Client: The site on my target, the endoribonuclease YbeY from Alphaproteobacteria, features a phenylalanine on a strand, with both greasy and charged neighbours.

Target sequence: MIEVEIEDDAWTAALPDAGALAERAATAALGRVEGDVVVLLTDDAAVRDLNARFRDKDRPTNVLSFPAAESAAPHLGDLVLAFGVCAAEAEAQGKTLADHLSHLTVHGVLHLLGRDHEAEAEAETMEDEERSILASLGVADPYRRDDSPSGDA

Starting minibinder: QSFSDGMSPEERAFYRGLLYIRRFHREITTEEGMLRKLANIEPVPGYFADEELAAIRAVARERLAELAR

Folding the sequences together gives this model.
Amino acid sequence: MIEVEIEDDAWTAALPDAGALAERAATAALGRVEGDVVVLLTDDAAVRDLNARFRDKDRPTNVLSFPAAESAAPHLGDLVLAFGVCAAEAEAQGKTLADHLSHLTVHGVLHLLGRDHEAEAEAETMEDEERSILASLGVADPYRRDDSPSGDA
Amino acid sequence: QSFSDGMSPEERAFYRGLLYIRRFHREITTEEGMLRKLANIEPVPGYFADEELAAIRAVARERLAELAR
């Protein structure tokens, strides 16, 4: 079961269907896997407070993924998305916020399922899964950048 | 995209505890209040594994001691 909690009204102001979109994306990413996921749609300050332990790695964080212990089944874990960071990234990448929310939710759920992209081969496998899931949702390939490099390498 | 990779299981459990407070105890908005609640938390059954719950309480108590300094 997917439960979406919206803490920041900016999410629904920008995207009235944000809760339904997050639920649909998470459900699609689970596929046949049964389990509970909580998705928290919140503000940048809340995510910053949660991420305080990583200040030494001062980097913007759009989504935090907190896998539950395996013995906590059927609860798989929790996702947290920061509105301001997500909205700015969508604009910078030429994506709708809806598509970006869907992508980040799918990506986060795959991490809760134990997917990893530290190695290049695992990253390619995970990206292929994401593309397939997102295609089923009508979301364009997030890894095919809309910048058309004119240079040859 | 950034994820909280590299967290210990105890840190991960503690952050899941903070999310639980935000979901079920939204009236608690101060750091000290959240930590006091987590130190004595009795969550919805099955929400946390026993080892997660022990870590949440232990980390919360440690953080309360740090906050008091």
């Amino acid at each position: 079961m997917i439960e979406v909690e919206i803490e920041d009204d900016a999410w629904t102001a920008a995207l009235p269907d944000a809760g339904a979109l997050a639920e649909r994306a998470a459900t699609a990413a689970l596929g046949r896997v049964e389990g509970d996921v909580v998705v928290l749609l919140t503000d940048d300050a809340a995510v910053r407070d949660l991420n305080a332990r990583f200040r030494d790695k001062d980097r913007p964080t759009n989504v935090l993924s907190f896998p539950a212990a395996e013995s906590a089944a059927p609860h798989l874990g929790d996702l947290v998305l920061a509105f301001g960071v997500c909205a700015a990234e969508a604009e910078a990448q030429g994506k709708t916020l809806a598509d970006h929310l869907s992508h980040l939710t799918v990506h986060g759920v795959l991490h809760l399922l134990g997917r990893d992209h530290e190695a290049e081969a695992e990253a390619e496998t995970m990206e292929d899964e994401e593309r397939s899931i997102l295609a089923s949702l009508g979301v364009a390939d997030p890894y095919r950048r809309d910048d058309s490099p004119s240079g040859d390498a | 995209q950034s994820f909280s990779d590299g967290m210990s299981p105890e840190e991960r459990a503690f952050y899941r505890g903070l999310l639980y407070i935000r979901r079920f105890h939204r009236e608690i908005t101060t750091e000290e209040g959240m930590l006091r609640k987590l130190a004595n938390i009795e969550p919805v059954p099955g929400y946390f594994a026993d080892e997660e719950l022990a870590a949440i309480r232990a980390v919360a108590r440690e953080r309360l001691a740090e906050l008091a300094r």

How do they fit together?

Consultant: The structures and binding effects here all come from a prediction model, so they are plausible guesses rather than measurements. That phenylalanine is target F66, and the binder's first helix covers it with Y15, R16 and L19. Binder R16, R22 and R23 form salt bridges to the target's D78, E7 and E3/E5 respectively. The third helix meets the target around A69 and S71.

Client: What does S2→N/S4→D/I21→L do?

Consultant: In the binder's opening loop, S4 grazes target S65 and S2 has no steady partner; nor does I21 in the first helix. This mutant is predicted to improve binding greatly and becomes the template, the design that further replacements build on. The new residues add little, with N2 just brushing target R59, but binder Y47 now lies against target H75 and hydrogen-bonds to target D78. The benefit may be indirect, and no single replacement can claim it.

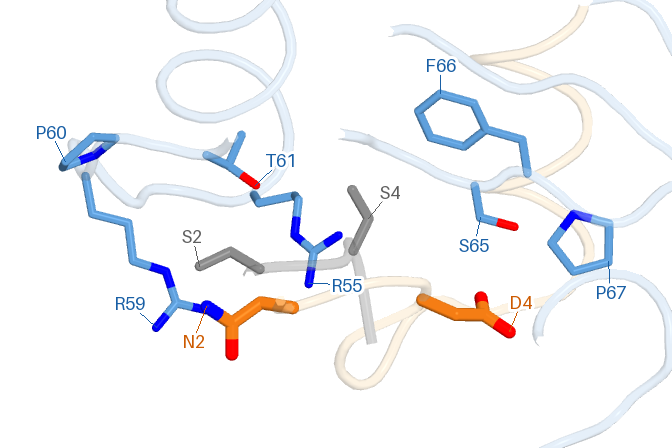
S2→N and S4→D, with old side chains in gray, new ones in orange, and target residues including R59, S65 and P67 in blue. Dashes in these pictures mark polar contacts in a single prediction; the text follows the consensus of the predictions, so the two can differ.

Client: And D4→N/R23→P/Y47→E/R63→E?

Consultant: Binder R23 pairs with target E3 and E5, Y47 holds target H75 and D78, R63 skims target R53, and D4 is free. The modelled interaction gets much weaker, with no reliable placement of the binder. Proline probably disturbs the helix while removing salt bridges, and glutamate at 47 would face an acid.

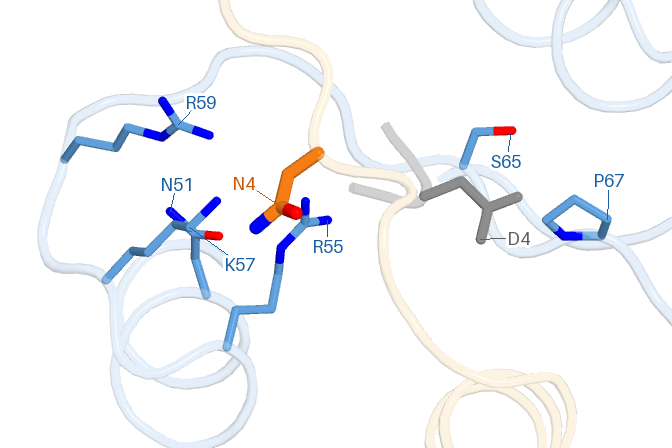
D4→N, overlaid on the template's pose near target R55, S65 and P67.

Client: How about D5→N/R16→Q/Y47→L?

Consultant: Binder D5 forms a salt bridge with target R55, while R16 and Y47 both engage target H75 and D78. The mutant is a far poorer predicted binder, and its position is uncertain. Glutamine lacks the charge and leucine the hydroxyl that suit target D78, which may explain the loss.

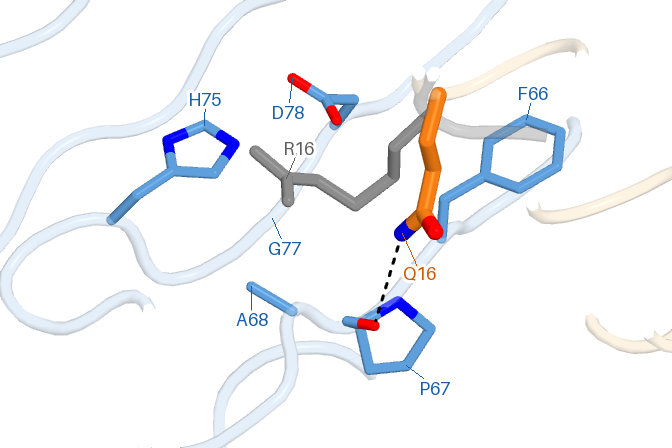
R16→Q beside target F66, H75 and D78.

Client: What happens with D5→R/F24→H/E42→P/R63→K?

Consultant: Binder D5 has that bridge to target R55, R63 hardly reaches target R53, and F24 and E42 have no lasting contact. The set is predicted to be advantageous and becomes the template. R5 now rests on target E118 and K63 on target F54, while binder F3 moves from target V63 and H111 to N51, R55 and F66. Reseating the loop could be what helps, but the replacements are not separated here.

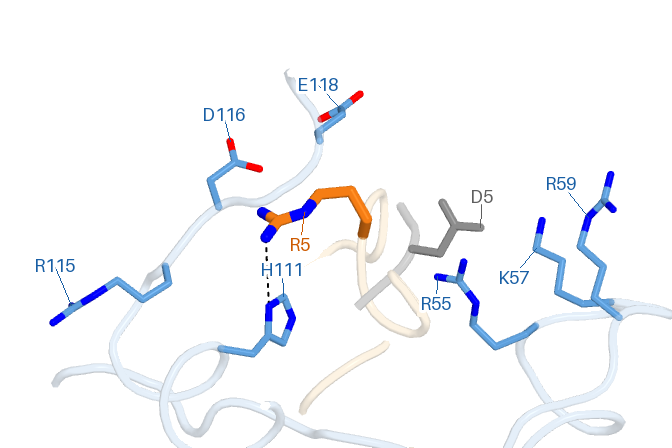
D5→R with target R55, H111 and E118.

Client: What about V59→F alone?

Consultant: V59, in the binder's third helix, has no steady contact with the target. The modelled interaction gets stronger, so F59 joins the template. The phenylalanine finds no steady partner either, and binder K63 loses its packing against target F54, so the contacts do not explain the gain.

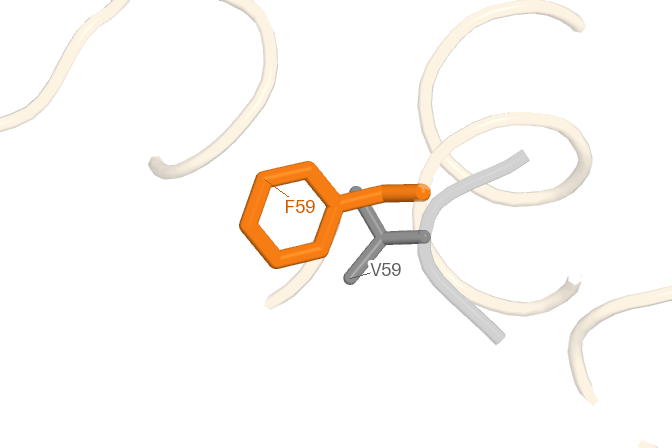
V59→F, with no target residue near enough to be drawn.

Client: And F3→T, in the opening loop?

Consultant: Binder F3 nestles among target N51, R55, L64 and F66, with a backbone hydrogen bond to R55. Threonine is predicted to impair binding, so F3 stays. T3 holds nothing steadily, and its neighbours N2 and R5 lose contacts with target H111 and E118. That suggests the large ring anchors the loop.

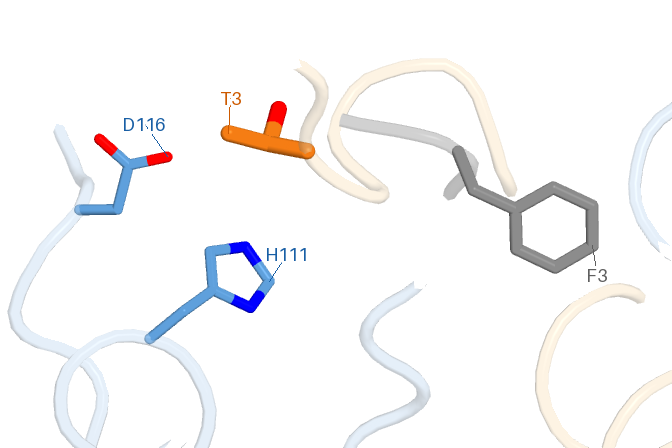
F3→T near target H111 and D116, with the old binder overlaid on the new pose.

Client: How does R5→Y/R16→V/R26→N/E31→L fare?

Consultant: Each original residue makes a salt bridge: R5 to target E118, R16 to target D78, R26 to target E7, and E31 to target R53. The combination is predicted to be very damaging, and no dependable complex emerges. Losing so much charge pairing is a likely cause, along with losing the reach of R16 across target F66.

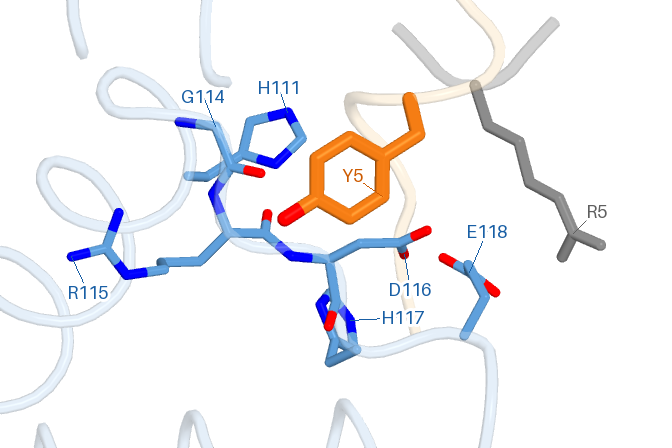
R5→Y, overlaid on the template's pose near target H111, H117 and E118.

Client: What of N2→K/R23→H/M34→W?

Consultant: Binder N2 hydrogen-bonds to target H111, R23 bridges target E3 and E5, and M34, in the second helix, leans on target R53. This is a much poorer predicted binder. The pose shifts: K2 only grazes target T61, H23 touches target E5 without a salt bridge, and W34 covers target R53 and F54. Histidine, short and mostly neutral, is probably a weak substitute for arginine, though the others may share the blame.

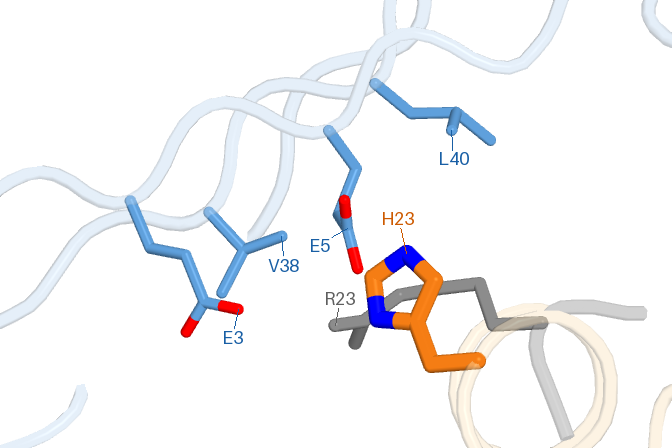
R23→H facing target E3, E5, V38 and L40.

Client: And F3→Y/F14→L/L18→I/L19→A?

Consultant: Besides F3, this alters the first helix's greasy face, where F14 meets target F54, L18 meets target L50, R53 and F54, and L19 meets target F66, D78 and V80. It is predicted to impair binding severely, leaving no trustworthy pose. Smaller or differently branched side chains plausibly leave gaps over that patch.

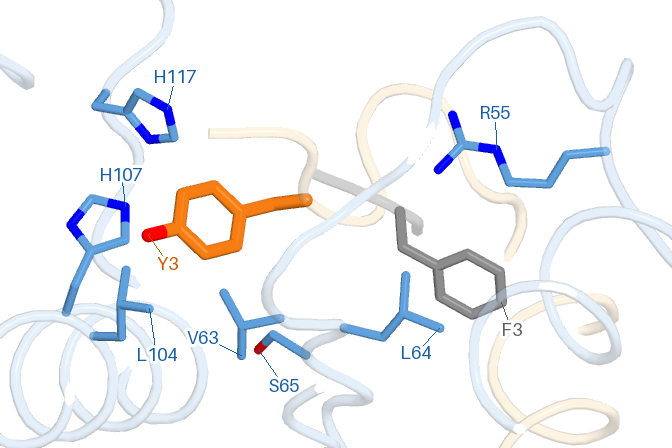
F3→Y with target R55, V63, L64 and H107.

Client: What does the charge reversal R5→E do?

Consultant: Binder R5 forms a salt bridge with target E118. Reversing it is predicted to be tolerated, with essentially no change, and the template keeps R5. The new glutamate sits near the like charge of target E118, so that bridge seems to count for little, perhaps because it is exposed to water. It also cautions against crediting R5 for the earlier gain.

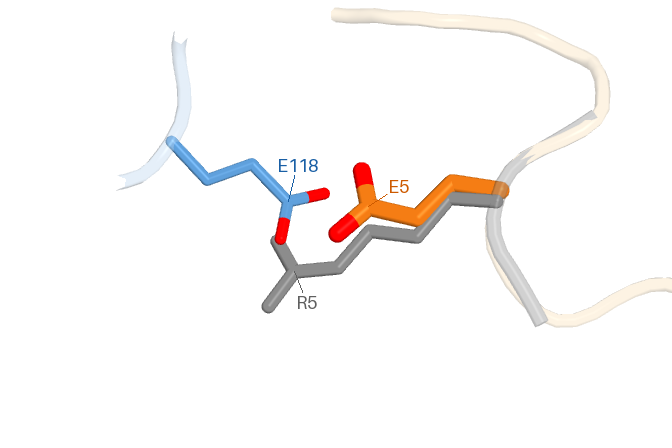
R5→E next to target E118.

Client: And F3→K?

Consultant: This again replaces the ring lying against target N51, R55, L64 and F66. The modelled interaction gets much weaker. K3 merely brushes target R55 and R59, and binder N2 and D4 lose their hydrogen bonds to target H111. Lysine offers no flat surface, and its charge probably sits badly beside arginines.

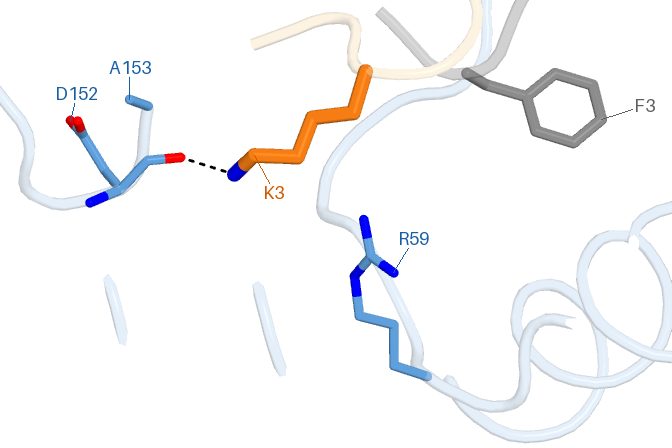
F3→K near target R59, D152 and A153, with the old binder overlaid on the new pose.

Client: How about F14→Y/R26→F/K63→R?

Consultant: Binder F14 rests on target F54, which K63 just reaches, and R26 pairs with target E7. Together the replacements are predicted to be very harmful. Y14 still meets target F54, but F26 and R63 have no steady partners. The lost salt bridge is a reasonable suspect, though it is not tested alone.

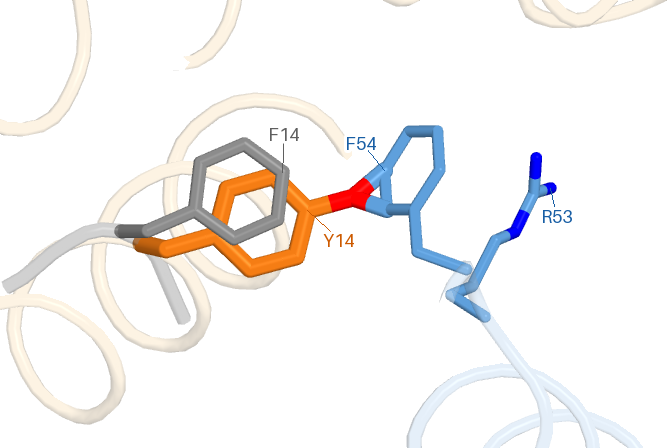
F14→Y beside target R53 and F54.

Client: What comes of D4→A/R5→D/H24→D?

Consultant: In this template, D4 touches target P67 and hydrogen-bonds to target H111, R5 pairs with target E118, and H24 is free. The mutant is a far poorer predicted binder. A4 skims target S65 and P67, neither new aspartate finds a partner, and binder N2 loses its hydrogen bond to target H111. Since glutamate is tolerated at position 5, the other replacements look more suspect.

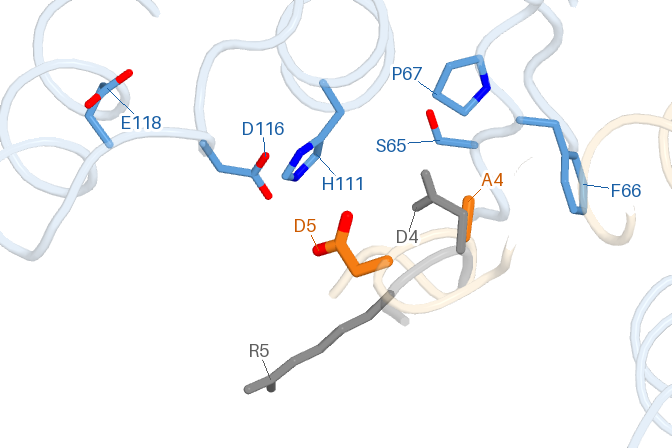
D4→A and R5→D with target S65, P67, H111 and E118.

Client: And F3→M/M34→Q/Y47→L/E51→V?

Consultant: Binder F3 sits by target R55 and F66, M34 on target R53, and Y47 and E51 hydrogen-bond to target D78 and S71 respectively. This set is predicted to impair binding greatly. M3 settles on target V63, S65 and H111, L47 keeps only target H75, and Q34 and V51 make glancing contacts. The missing hydrogen bonds and rearranged loop may both contribute.

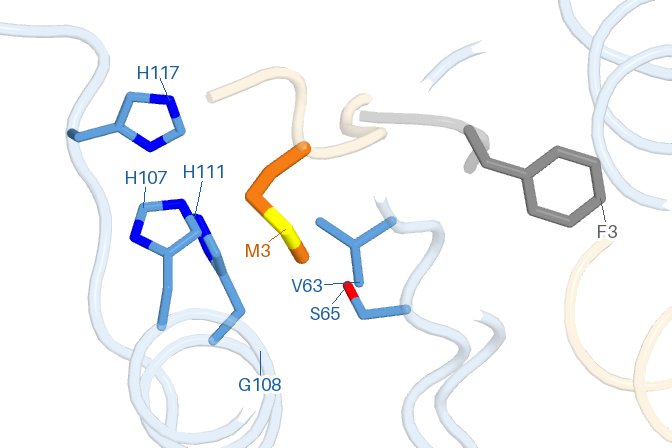
F3→M near target V63, S65 and H111, with the old binder overlaid on the new pose.

Client: What about E52→I by itself?

Consultant: E52, in the binder's third helix, lies against target A69 and hydrogen-bonds to its backbone. Isoleucine is predicted to be highly damaging, and the binder can no longer be placed with confidence. Its side chain cannot accept a hydrogen bond, so that link presumably helps fix this edge of the interface.

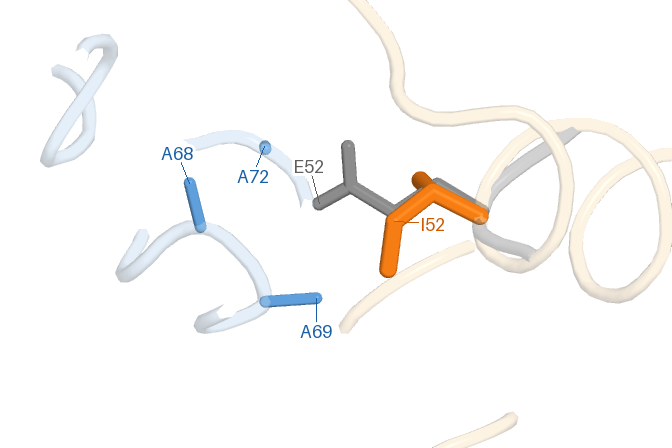
E52→I, overlaid on the template's pose near target A68, A69 and A72.

Client: And L19→E/L35→F/A49→D/E51→I?

Consultant: Binder L19 touches target F66, D78 and V80, L35 touches target F54, and A49 and E51 both meet target S71. The modelled interaction becomes far weaker, with no credible pose. Glutamate at 19 would put a charge on a greasy patch beside an acid, one likely problem among several.

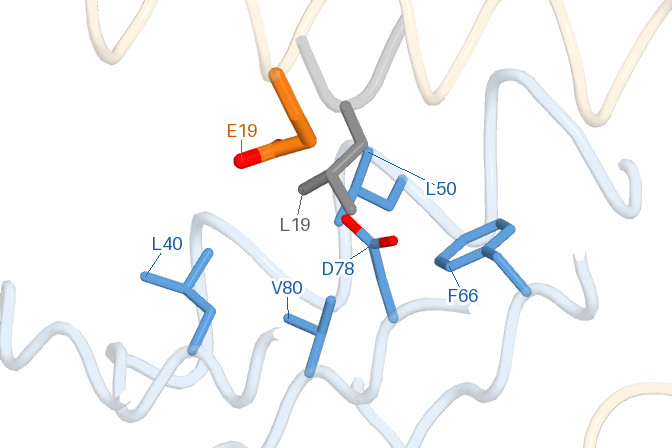
L19→E among target L50, F66, D78 and V80.

Client: Which design comes out best overall?

Consultant: The template carrying S2→N/S4→D/D5→R/I21→L/F24→H/E42→P/V59→F/R63→K. It is a far better predicted binder than the start, with a confidently modelled interface.

Final sequence: QNFDRGMSPEERAFYRGLLYLRRHHREITTEEGMLRKLANIPPVPGYFADEELAAIRAFAREKLAELAR

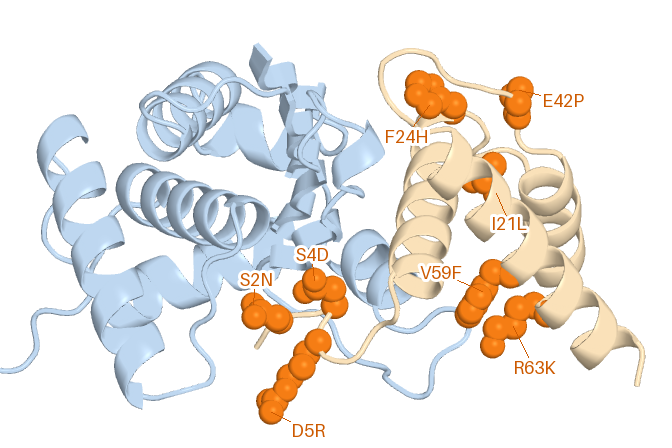
The final complex, with the target pale blue, the binder pale orange, and side chains that differ from the start as orange spheres.

Client: So what does this target want from a binder?

Consultant: The predictions favor a hydrophobic centre, with binder F14, Y15, L18, L19 and L35 covering the patch of target L50, F54, F66 and V80. Around it they favor complementary charges: arginines at binder positions 16, 22, 23 and 26 for target D78, E7, E3 and E5, and glutamate at 31 for target R53. Binder Y47 and E51 add hydrogen bonds to target D78 and S71, as N2 and D4 do to target H111. These preferences rest on contacts and combined replacements, so individual contributions are uncertain.

The clearest single-replacement evidence supports phenylalanine at binder position 3 and glutamate at 52. Phenylalanine at 59 is also predicted to help, for no evident reason, while position 5 accepts either charge. The predictions argue against small or charged residues at 3 and a greasy one at 52, and more tentatively against removing the arginines that face target E3, E5, E7 and D78, shrinking or charging L19, or putting proline in the first helix.